The target was the sporulation protein YqfC from Heliobacteriaceae.

Target sequence: MAWERGKQRLQKALAGFLEMPKDVLLDYPKITMIGNVQLVLENHRGIVEYADERIRVGITGGQLEIIGEQLVLRTILPEELVVEGRIRQLNYFK

Starting nanobody, numbered sequentially along the chain: QVQLQESGGGLVQPGGSLRLSCAASGTTDSTDAMGWYRQAPGKERELVASIILDDRVNYAESVEGRFTISRDNVKNTLYLQMNSLKPEDTAMYYCRDFISRSWGQGTQVTVSS

Structure prediction before any mutation:
Amino acid sequence: MAWERGKQRLQKALAGFLEMPKDVLLDYPKITMIGNVQLVLENHRGIVEYADERIRVGITGGQLEIIGEQLVLRTILPEELVVEGRIRQLNYFK
Amino acid sequence: QVQLQESGGGLVQPGGSLRLSCAASGTTDSTDAMGWYRQAPGKERELVASIILDDRVNYAESVEGRFTISRDNVKNTLYLQMNSLKPEDTAMYYCRDFISRSWGQGTQVTVSS
Repeated sequence: MAWERGKQRLQKALAGFLEMPKDVLLDYPKITMIGNVQLVLENHRGIVEYADERIRVGITGGQLEIIGEQLVLRTILPEELVVEGRIRQLNYFK
Repeated sequence: QVQLQESGGGLVQPGGSLRLSCAASGTTDSTDAMGWYRQAPGKERELVASIILDDRVNYAESVEGRFTISRDNVKNTLYLQMNSLKPEDTAMYYCRDFISRSWGQGTQVTVSS
């Protein structure tokens, strides 16, 4: 009972320093980049489009589009995708 | 290197069904992310269905509700169940492993009366 109220409050806060598992409280994608050459995406919903110059990934609320050159999927783990290449642009679509 | 072999294509009437198969062999390290593409004459190859880790499935709008992607991890085989086929679905269909970027040779699907 108390942890369910806590989860609801944390979900409303978004972005806080949480002690609880983030995927229980927030289902939004998390993007981490190393420069413009590597992108790590957590909480993805799979691949919608995959070409050398464009990758589209399903996310909560829409799609994330990655535009660049020589884009490759490097690693897929249960919660994360790794894209490598030359990344020029990220777009959110509904 | 992953080798991919498609089968199950053929000629079918509009409204019919086909099931495509893609057997994967060789290294098995990267078959957790796969998809089906198709290429009609004069068009670019497009992704029509994808599956990641058996639970993240996406479809192109043109096939949503009619096509179903699935995988048999014991047989290491990817499937595409195609129902309510339309002439617009006529294309060469290709299986792809996303991590190795390997392609199969393709299997022709023709939908005509």

All structures and effects on binding here are a model's predictions, plausible perhaps, but never measured.

## Round 1

The first change was Arg56→Lys + Phe98→Leu. In CDR2, Arg56 had hydrogen-bonded to the target's His44 and Pro78 backbone and rested against His44 and Arg45. In CDR3, Phe98 had touched the target's Ile47, Tyr50 and Leu73.

The pair seemed inconsequential for predicted binding, so the starting design remained the current lead. Lys56 touched His44, Arg45 and Pro78 without the hydrogen bonds, and the smaller Leu98 reached only Tyr50. The thinner contacts did not explain the even result.

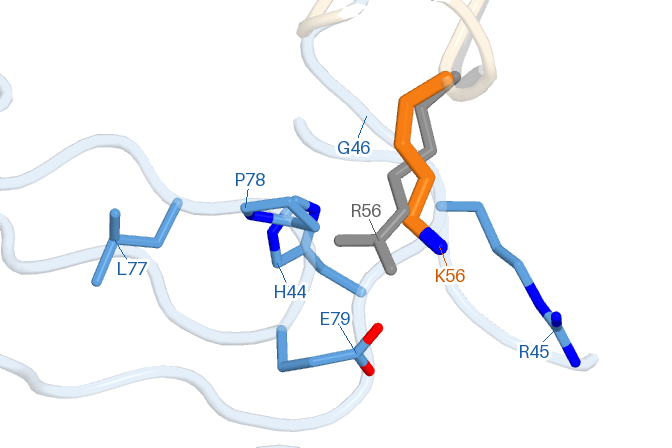
Arg56→Lys near target His44, Arg45, Pro78 and Glu79, with the old side chain gray, the new one orange and target residues blue. Only one of the repeated predictions is pictured each time, with dashes for its possible hydrogen bonds; the text counts only contacts that most of the models share.

## Round 2

Val57→Thr altered a CDR2 residue that had no consistent contact with the target.

Introduced into this binder, it was a large setback for predicted binding and was dropped. The model could no longer place the nanobody confidently. Threonine is a polar near match for valine in shape, and nothing in the contacts accounted for so large an effect.

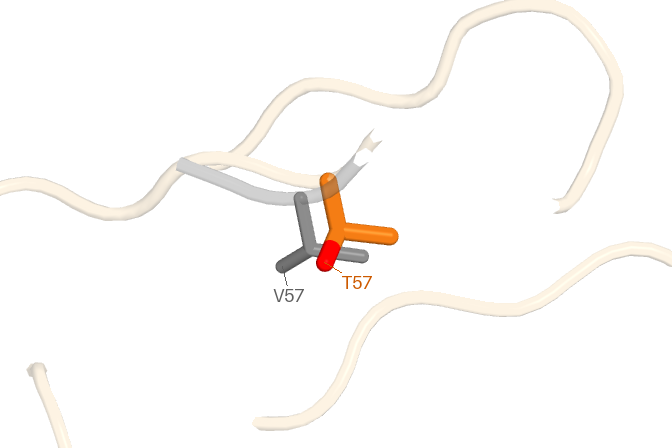
Val57→Thr, with no target residue near enough to draw.

## Round 3

Arg56→Lys was tried alone, replacing the arginine that bonded to the target's His44 and Pro78.

The variant showed reduced binding in the prediction and was not kept. Lys56 bonded to the His44 backbone and formed a salt bridge with target Glu79, but lost Arg45 and the bond to Pro78. In this setting, arginine's broader tip may have spanned the two target loops better.

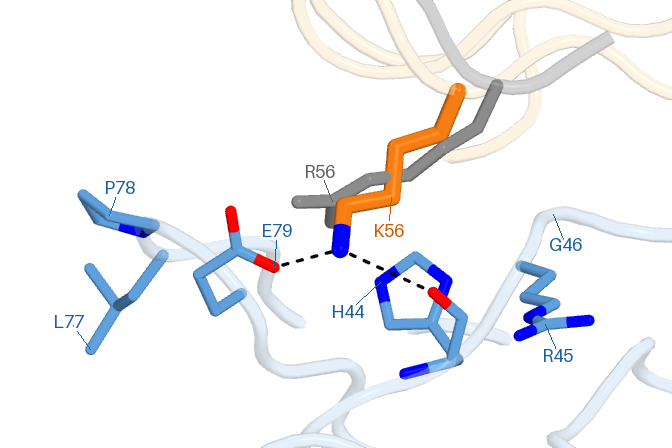
Arg56→Lys beside target His44, Arg45, Pro78 and Glu79.

## Round 4

Leu53→Pro + Asn58→Gly changed two CDR2 residues. Leu53 had rested on the target's Ile76 and Pro78. Asn58 had bonded to the backbone of target Arg45 and touched Ile47 and Val48.

The pair appeared favorable to predicted binding and became the current lead. Pro53 kept Pro78, while Gly58 only grazed Ile47. Elsewhere in the binder, Asp54 gained Pro78, Arg56 gained Gly46 but lost a hydrogen bond to His44, and Phe98 exchanged Leu73 for Ile76. Proline restricts a backbone and glycine frees space, so CDR2 may have settled more comfortably, though neither substitution could be credited alone.

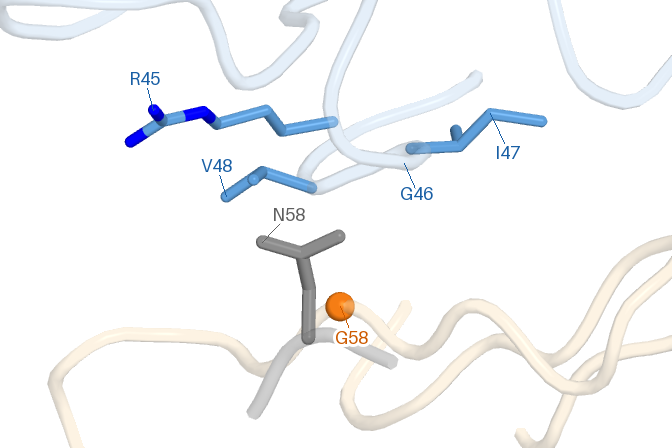
Asn58→Gly facing target Arg45, Gly46, Ile47 and Val48.

## Round 5

Next came Gly58→Asp + Arg96→Tyr. Gly58 had lightly touched the target's Ile47, and Arg96, in CDR3, had just reached the target's Tyr50.

Together they were a major setback for computed binding and were discarded. No reliable pose emerged. Aspartate may have put a charge against a nonpolar patch, and tyrosine removed a positive charge, but their effects could not be separated.

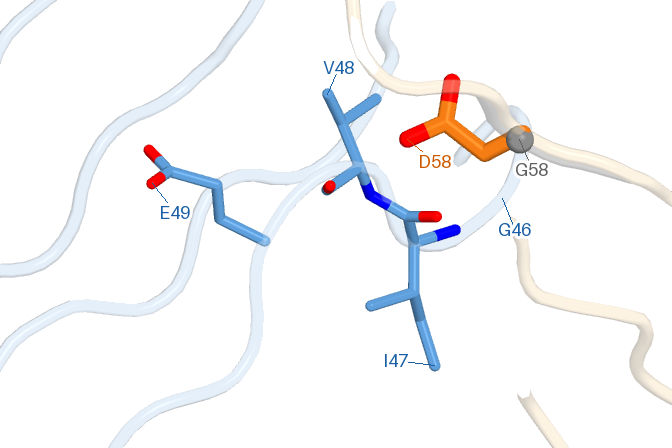
Gly58→Asp overlaid on the current lead's pose, near target Gly46, Ile47, Val48 and Glu49.

## Round 6

Arg96→Ser + Phe98→Leu shortened two CDR3 side chains. Arg96 had brushed the target's Tyr50, and Phe98 had lain against its Ile47, Tyr50 and Ile76.

This variant showed sharply reduced predicted binding and was set aside. Its placement on the target was uncertain. Leu98 had been tolerated within the round 1 pair, which cast some suspicion on position 96, although the background had since changed.

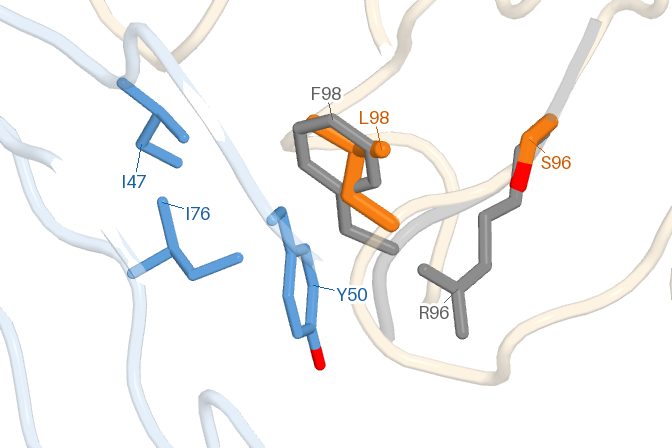
Arg96→Ser + Phe98→Leu overlaid on the current lead's pose, with target Ile47, Tyr50 and Ile76.

## Round 7

Arg96→Leu replaced only the arginine at the edge of the target's Tyr50.

In the current lead, it seemed highly unfavorable to predicted binding and was not adopted. Leu96 made no lasting target contact. Losing so light a touch hardly explained the drop. Since aromatic, small polar and aliphatic replacements had all appeared in poor variants, arginine might have been supporting the nanobody's own binding surface.

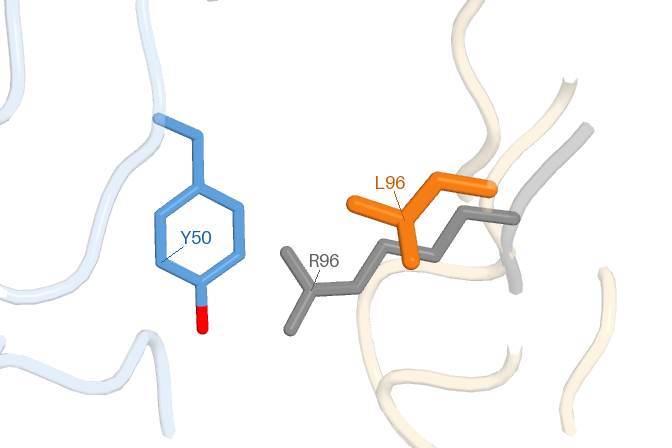
Arg96→Leu near target Tyr50.

## Round 8

Ser50→Gln lengthened a CDR2 residue that touched the target's Ile47 and hydrogen-bonded to its backbone.

The change was a large setback for modelled binding and was dropped. Gln50 kept both interactions and added Gly46, but the binder's Leu47 lost target Glu49, and its Arg56 lost Arg45 and Gly46. The longer side chain probably crowded a close approach to the target backbone, at its neighbors' expense.

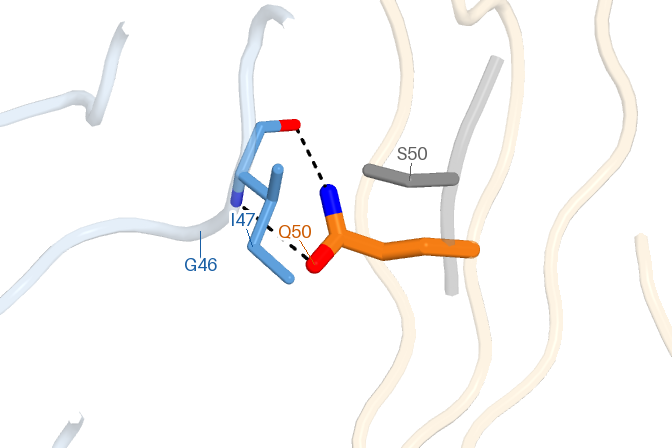
Ser50→Gln against target Gly46 and Ile47.

## Round 9

Arg56→Lys was made again, now alongside Pro53 and Gly58. Here Arg56 had bonded to the backbones of the target's His44 and Pro78, touched Arg45 and Gly46, and formed a salt bridge with Glu79.

The variant showed improved predicted binding and became the current lead. Lys56 preserved all those interactions, while the binder's Ser50 stopped packing against target Ile47, so the contacts did not explain the gain. A positive tip suits backbone carbonyls and a nearby glutamate. The contrast with round 3 suggested that the surrounding CDR2 residues decided which basic side chain fitted better.

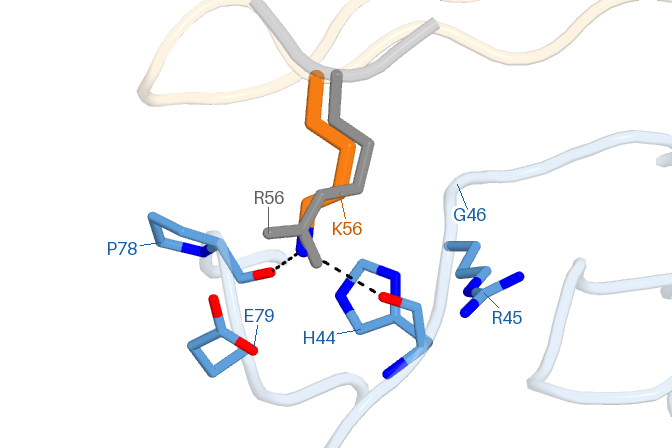
Arg56→Lys among target His44, Arg45, Gly46, Pro78 and Glu79.

## Round 10

Ala33→Leu + Arg101→Glu involved CDR1 and CDR3. Ala33 had rested on the target's Ile76. Arg101 had touched the target's Val72 and lain near the like charge of Arg74.

The pair appeared strongly unfavorable to predicted binding and was not kept. The model found no convincing pose. Glutamate could in principle have complemented Arg74, but leucine may have crowded Ile76, or the charge reversal may have disturbed CDR3. Neither was tested alone.

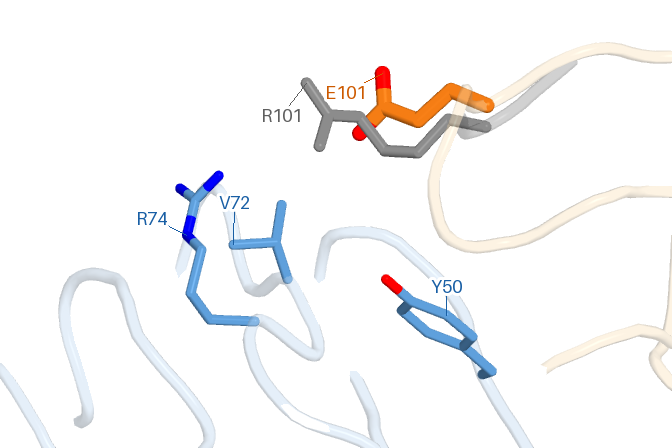
Arg101→Glu overlaid on the current lead's pose, near target Tyr50, Val72 and Arg74.

## Round 11

Asp54→Gly + Val57→Thr returned to CDR2. Asp54 had leaned on the target's Pro78, and Val57 had skimmed its Arg45 and Gly46.

This was a neutral change for predicted binding, and the current lead stood. Gly54 just reached Pro78, and Thr57 made the same faint contacts as valine. The binder's Ile52 gained target Ile47, while Lys56 lost Arg45 and Gly46. These small shifts may have balanced out.

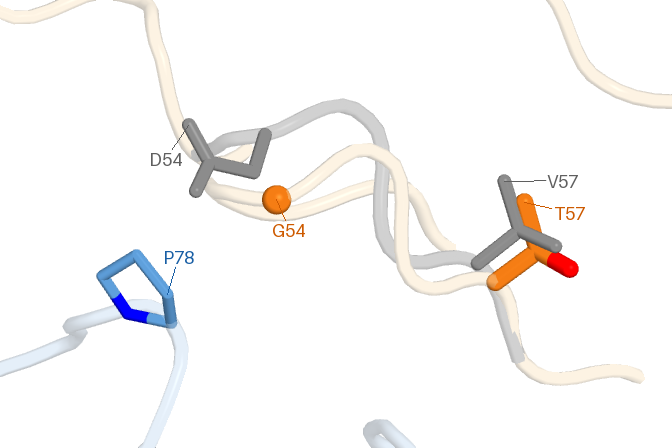
Asp54→Gly + Val57→Thr, with target Pro78.

## Round 12

Arg96→Thr put a short polar side chain where arginine had grazed the target's Tyr50.

The variant showed much weaker predicted binding and was discarded. No dependable pose was found. With leucine and threonine each costly alone, arginine's length or charge seemed important, perhaps for organizing CDR3.

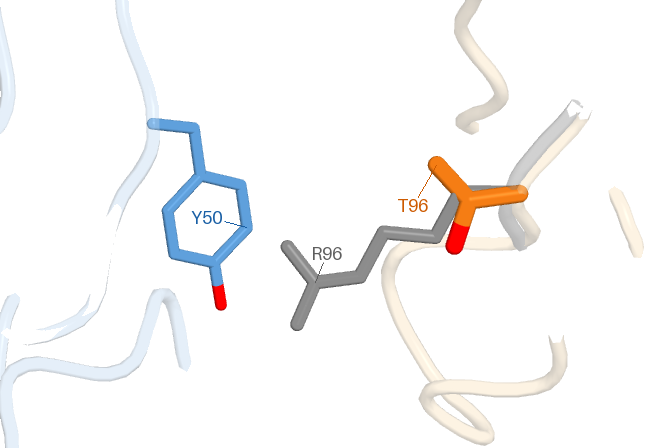
Arg96→Thr overlaid on the current lead's pose, near target Tyr50.

## Round 13

Val57→Thr was repeated alone, with the valine now lightly touching the target's Arg45 and Gly46.

It seemed inconsequential for computed binding and was not carried forward. Thr57 retained both faint contacts. The steep drop in round 2 therefore probably reflected that earlier background or a fragile prediction, rather than a general need for valine.

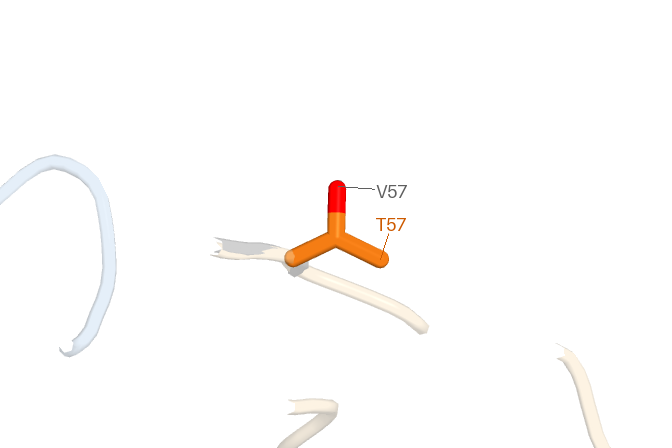
Val57→Thr, with no target residue within drawing range.

## Round 14

Ser30→Asn altered a CDR1 residue with no regular target contact.

Introduced into the current lead, it was neutral for predicted binding and was not retained. Asn30 also stayed clear of the target, and the binder's Ser50 regained its packing against target Ile47. Exchanging small polar residues outside the interface presumably mattered little.

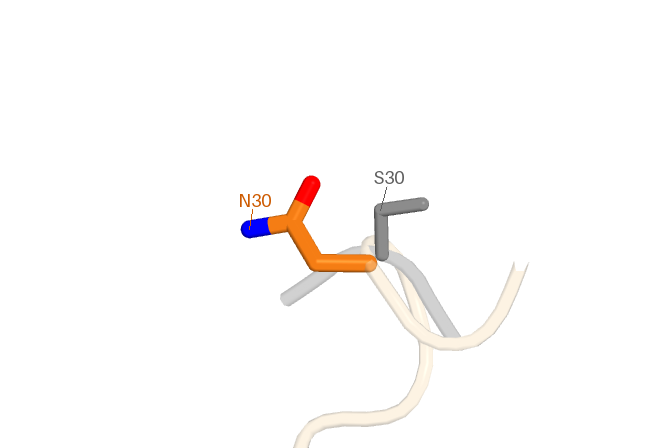
Ser30→Asn, with no target residue close enough to show.

## Round 15

Pro53→Leu + Val57→Phe restored the original residue at one CDR2 position and enlarged another. Pro53 had sat on the target's Pro78, and Val57 had brushed its Arg45 and Gly46.

The variant showed greatly reduced modelled binding and was dropped. Leu53 touched Leu77 and Pro78, while Phe57 reached no further than valine. The binder's Ile52 traded target Ile76 for Ile47, Asp54 lost Pro78, and Lys56 shifted its packing from Gly46 to His44. CDR2 had apparently rearranged, whether from losing proline's rigidity, adding a bulky ring, or both.

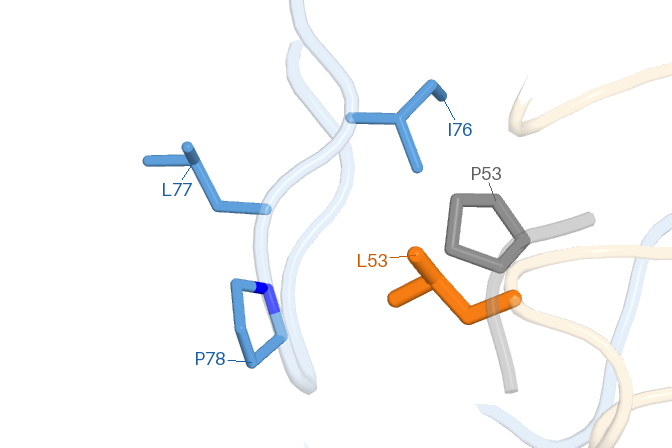
Pro53→Leu beside target Ile76, Leu77 and Pro78.

## Round 16

Asp54→Gly, on its own, removed the CDR2 side chain resting on the target's Pro78.

It appeared inconsequential for predicted binding, leaving the current lead in place. Gly54 kept only a light touch on Pro78. The binder's Ile52 gained target Ile47 and Pro53 gained Ile76, while Lys56 lost Gly46. As in round 11, the aspartate seemed dispensable.

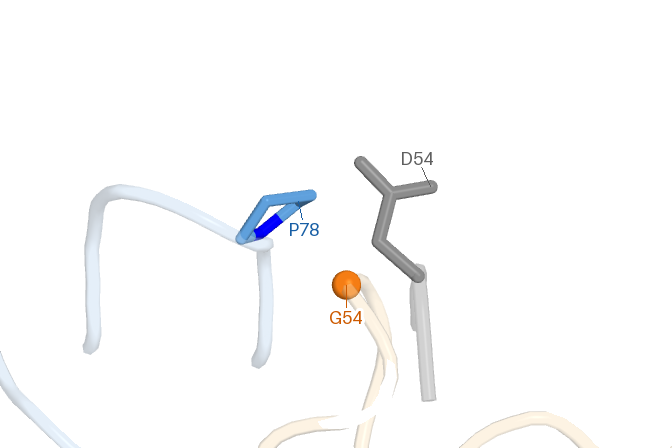
Asp54→Gly next to target Pro78.

## Round 17

Gly58→Ile added a branched side chain where CDR2 had just met the target's Ile47.

The change was a severe setback for predicted binding and was not kept. Ile58 pressed against Gly46 and Ile47, but the pose moved and the binder's Lys56 lost target Arg45 and Gly46. Asparagine had fitted here in the starting design, so the likely problem was isoleucine's bulk close to the backbone.

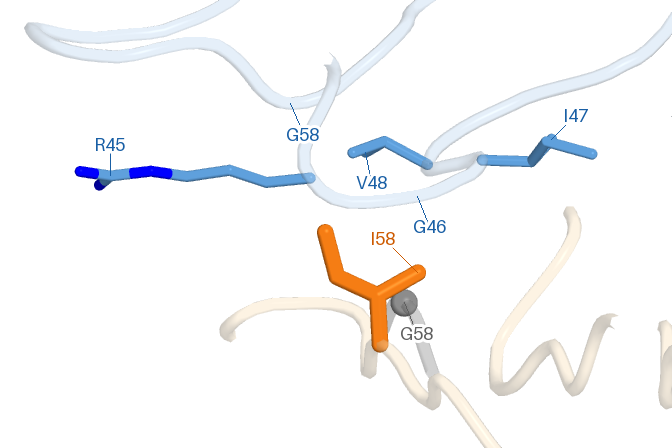
Gly58→Ile near the target's Arg45, Gly46, Ile47, Val48 and Gly58.

## What the predictions favored

The best design came from round 9 and carried Leu53→Pro + Arg56→Lys + Asn58→Gly. Its predicted binding was far better than that of the starting nanobody, with moderate confidence in the interface.

Final sequence: QVQLQESGGGLVQPGGSLRLSCAASGTTDSTDAMGWYRQAPGKERELVASIIPDDKVGYAESVEGRFTISRDNVKNTLYLQMNSLKPEDTAMYYCRDFISRSWGQGTQVTVSS

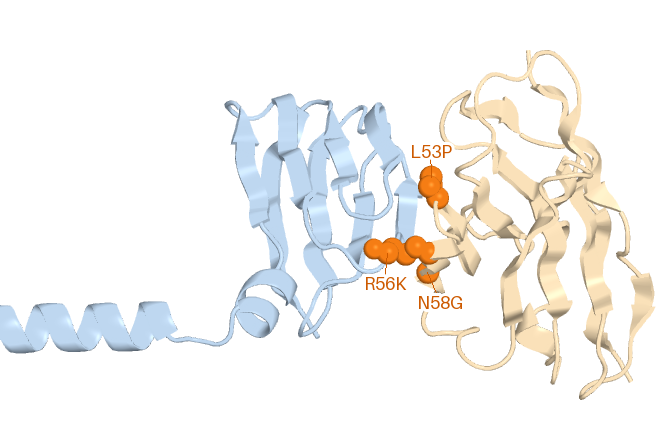
The final complex, with the target pale blue, the binder pale orange and the side chains that differ from the start as orange spheres.

The predictions favored a binder that combined backbone hydrogen bonds with nonpolar cover over the target's Ile47, Tyr50, Ile76 and Pro78. The binder's Tyr37 and Ser50 bonded to the backbones of target Tyr50 and Ile47, and its framework Leu47 lay along target Ile47, Val48 and Glu49. Binder residues Ala33, Ile52, Phe98 and Ile99 gathered around target Ile76, with Phe98 also covering Ile47 and Tyr50. Most of these binder residues were never varied alone, so their roles were inferred from the modelled structure.

In CDR2, the preferred arrangement was a small hydrogen-bonding residue at 50, proline at 53 together with glycine at 58, and a positive side chain at 56 reaching the target's His44, Pro78 and Glu79. Lysine beat arginine there only in the Pro53 and Gly58 background. In CDR3, the predictions favored keeping Arg96 despite its slight contact. Binder positions 30 and 54 tolerated the substitutions tried, as did 57 with threonine in the final background.

The predictions argued against extra bulk at binder positions 50 and 58 and against replacing Arg96. They also disfavored Ala33→Leu + Arg101→Glu and Pro53→Leu + Val57→Phe, though only as pairs.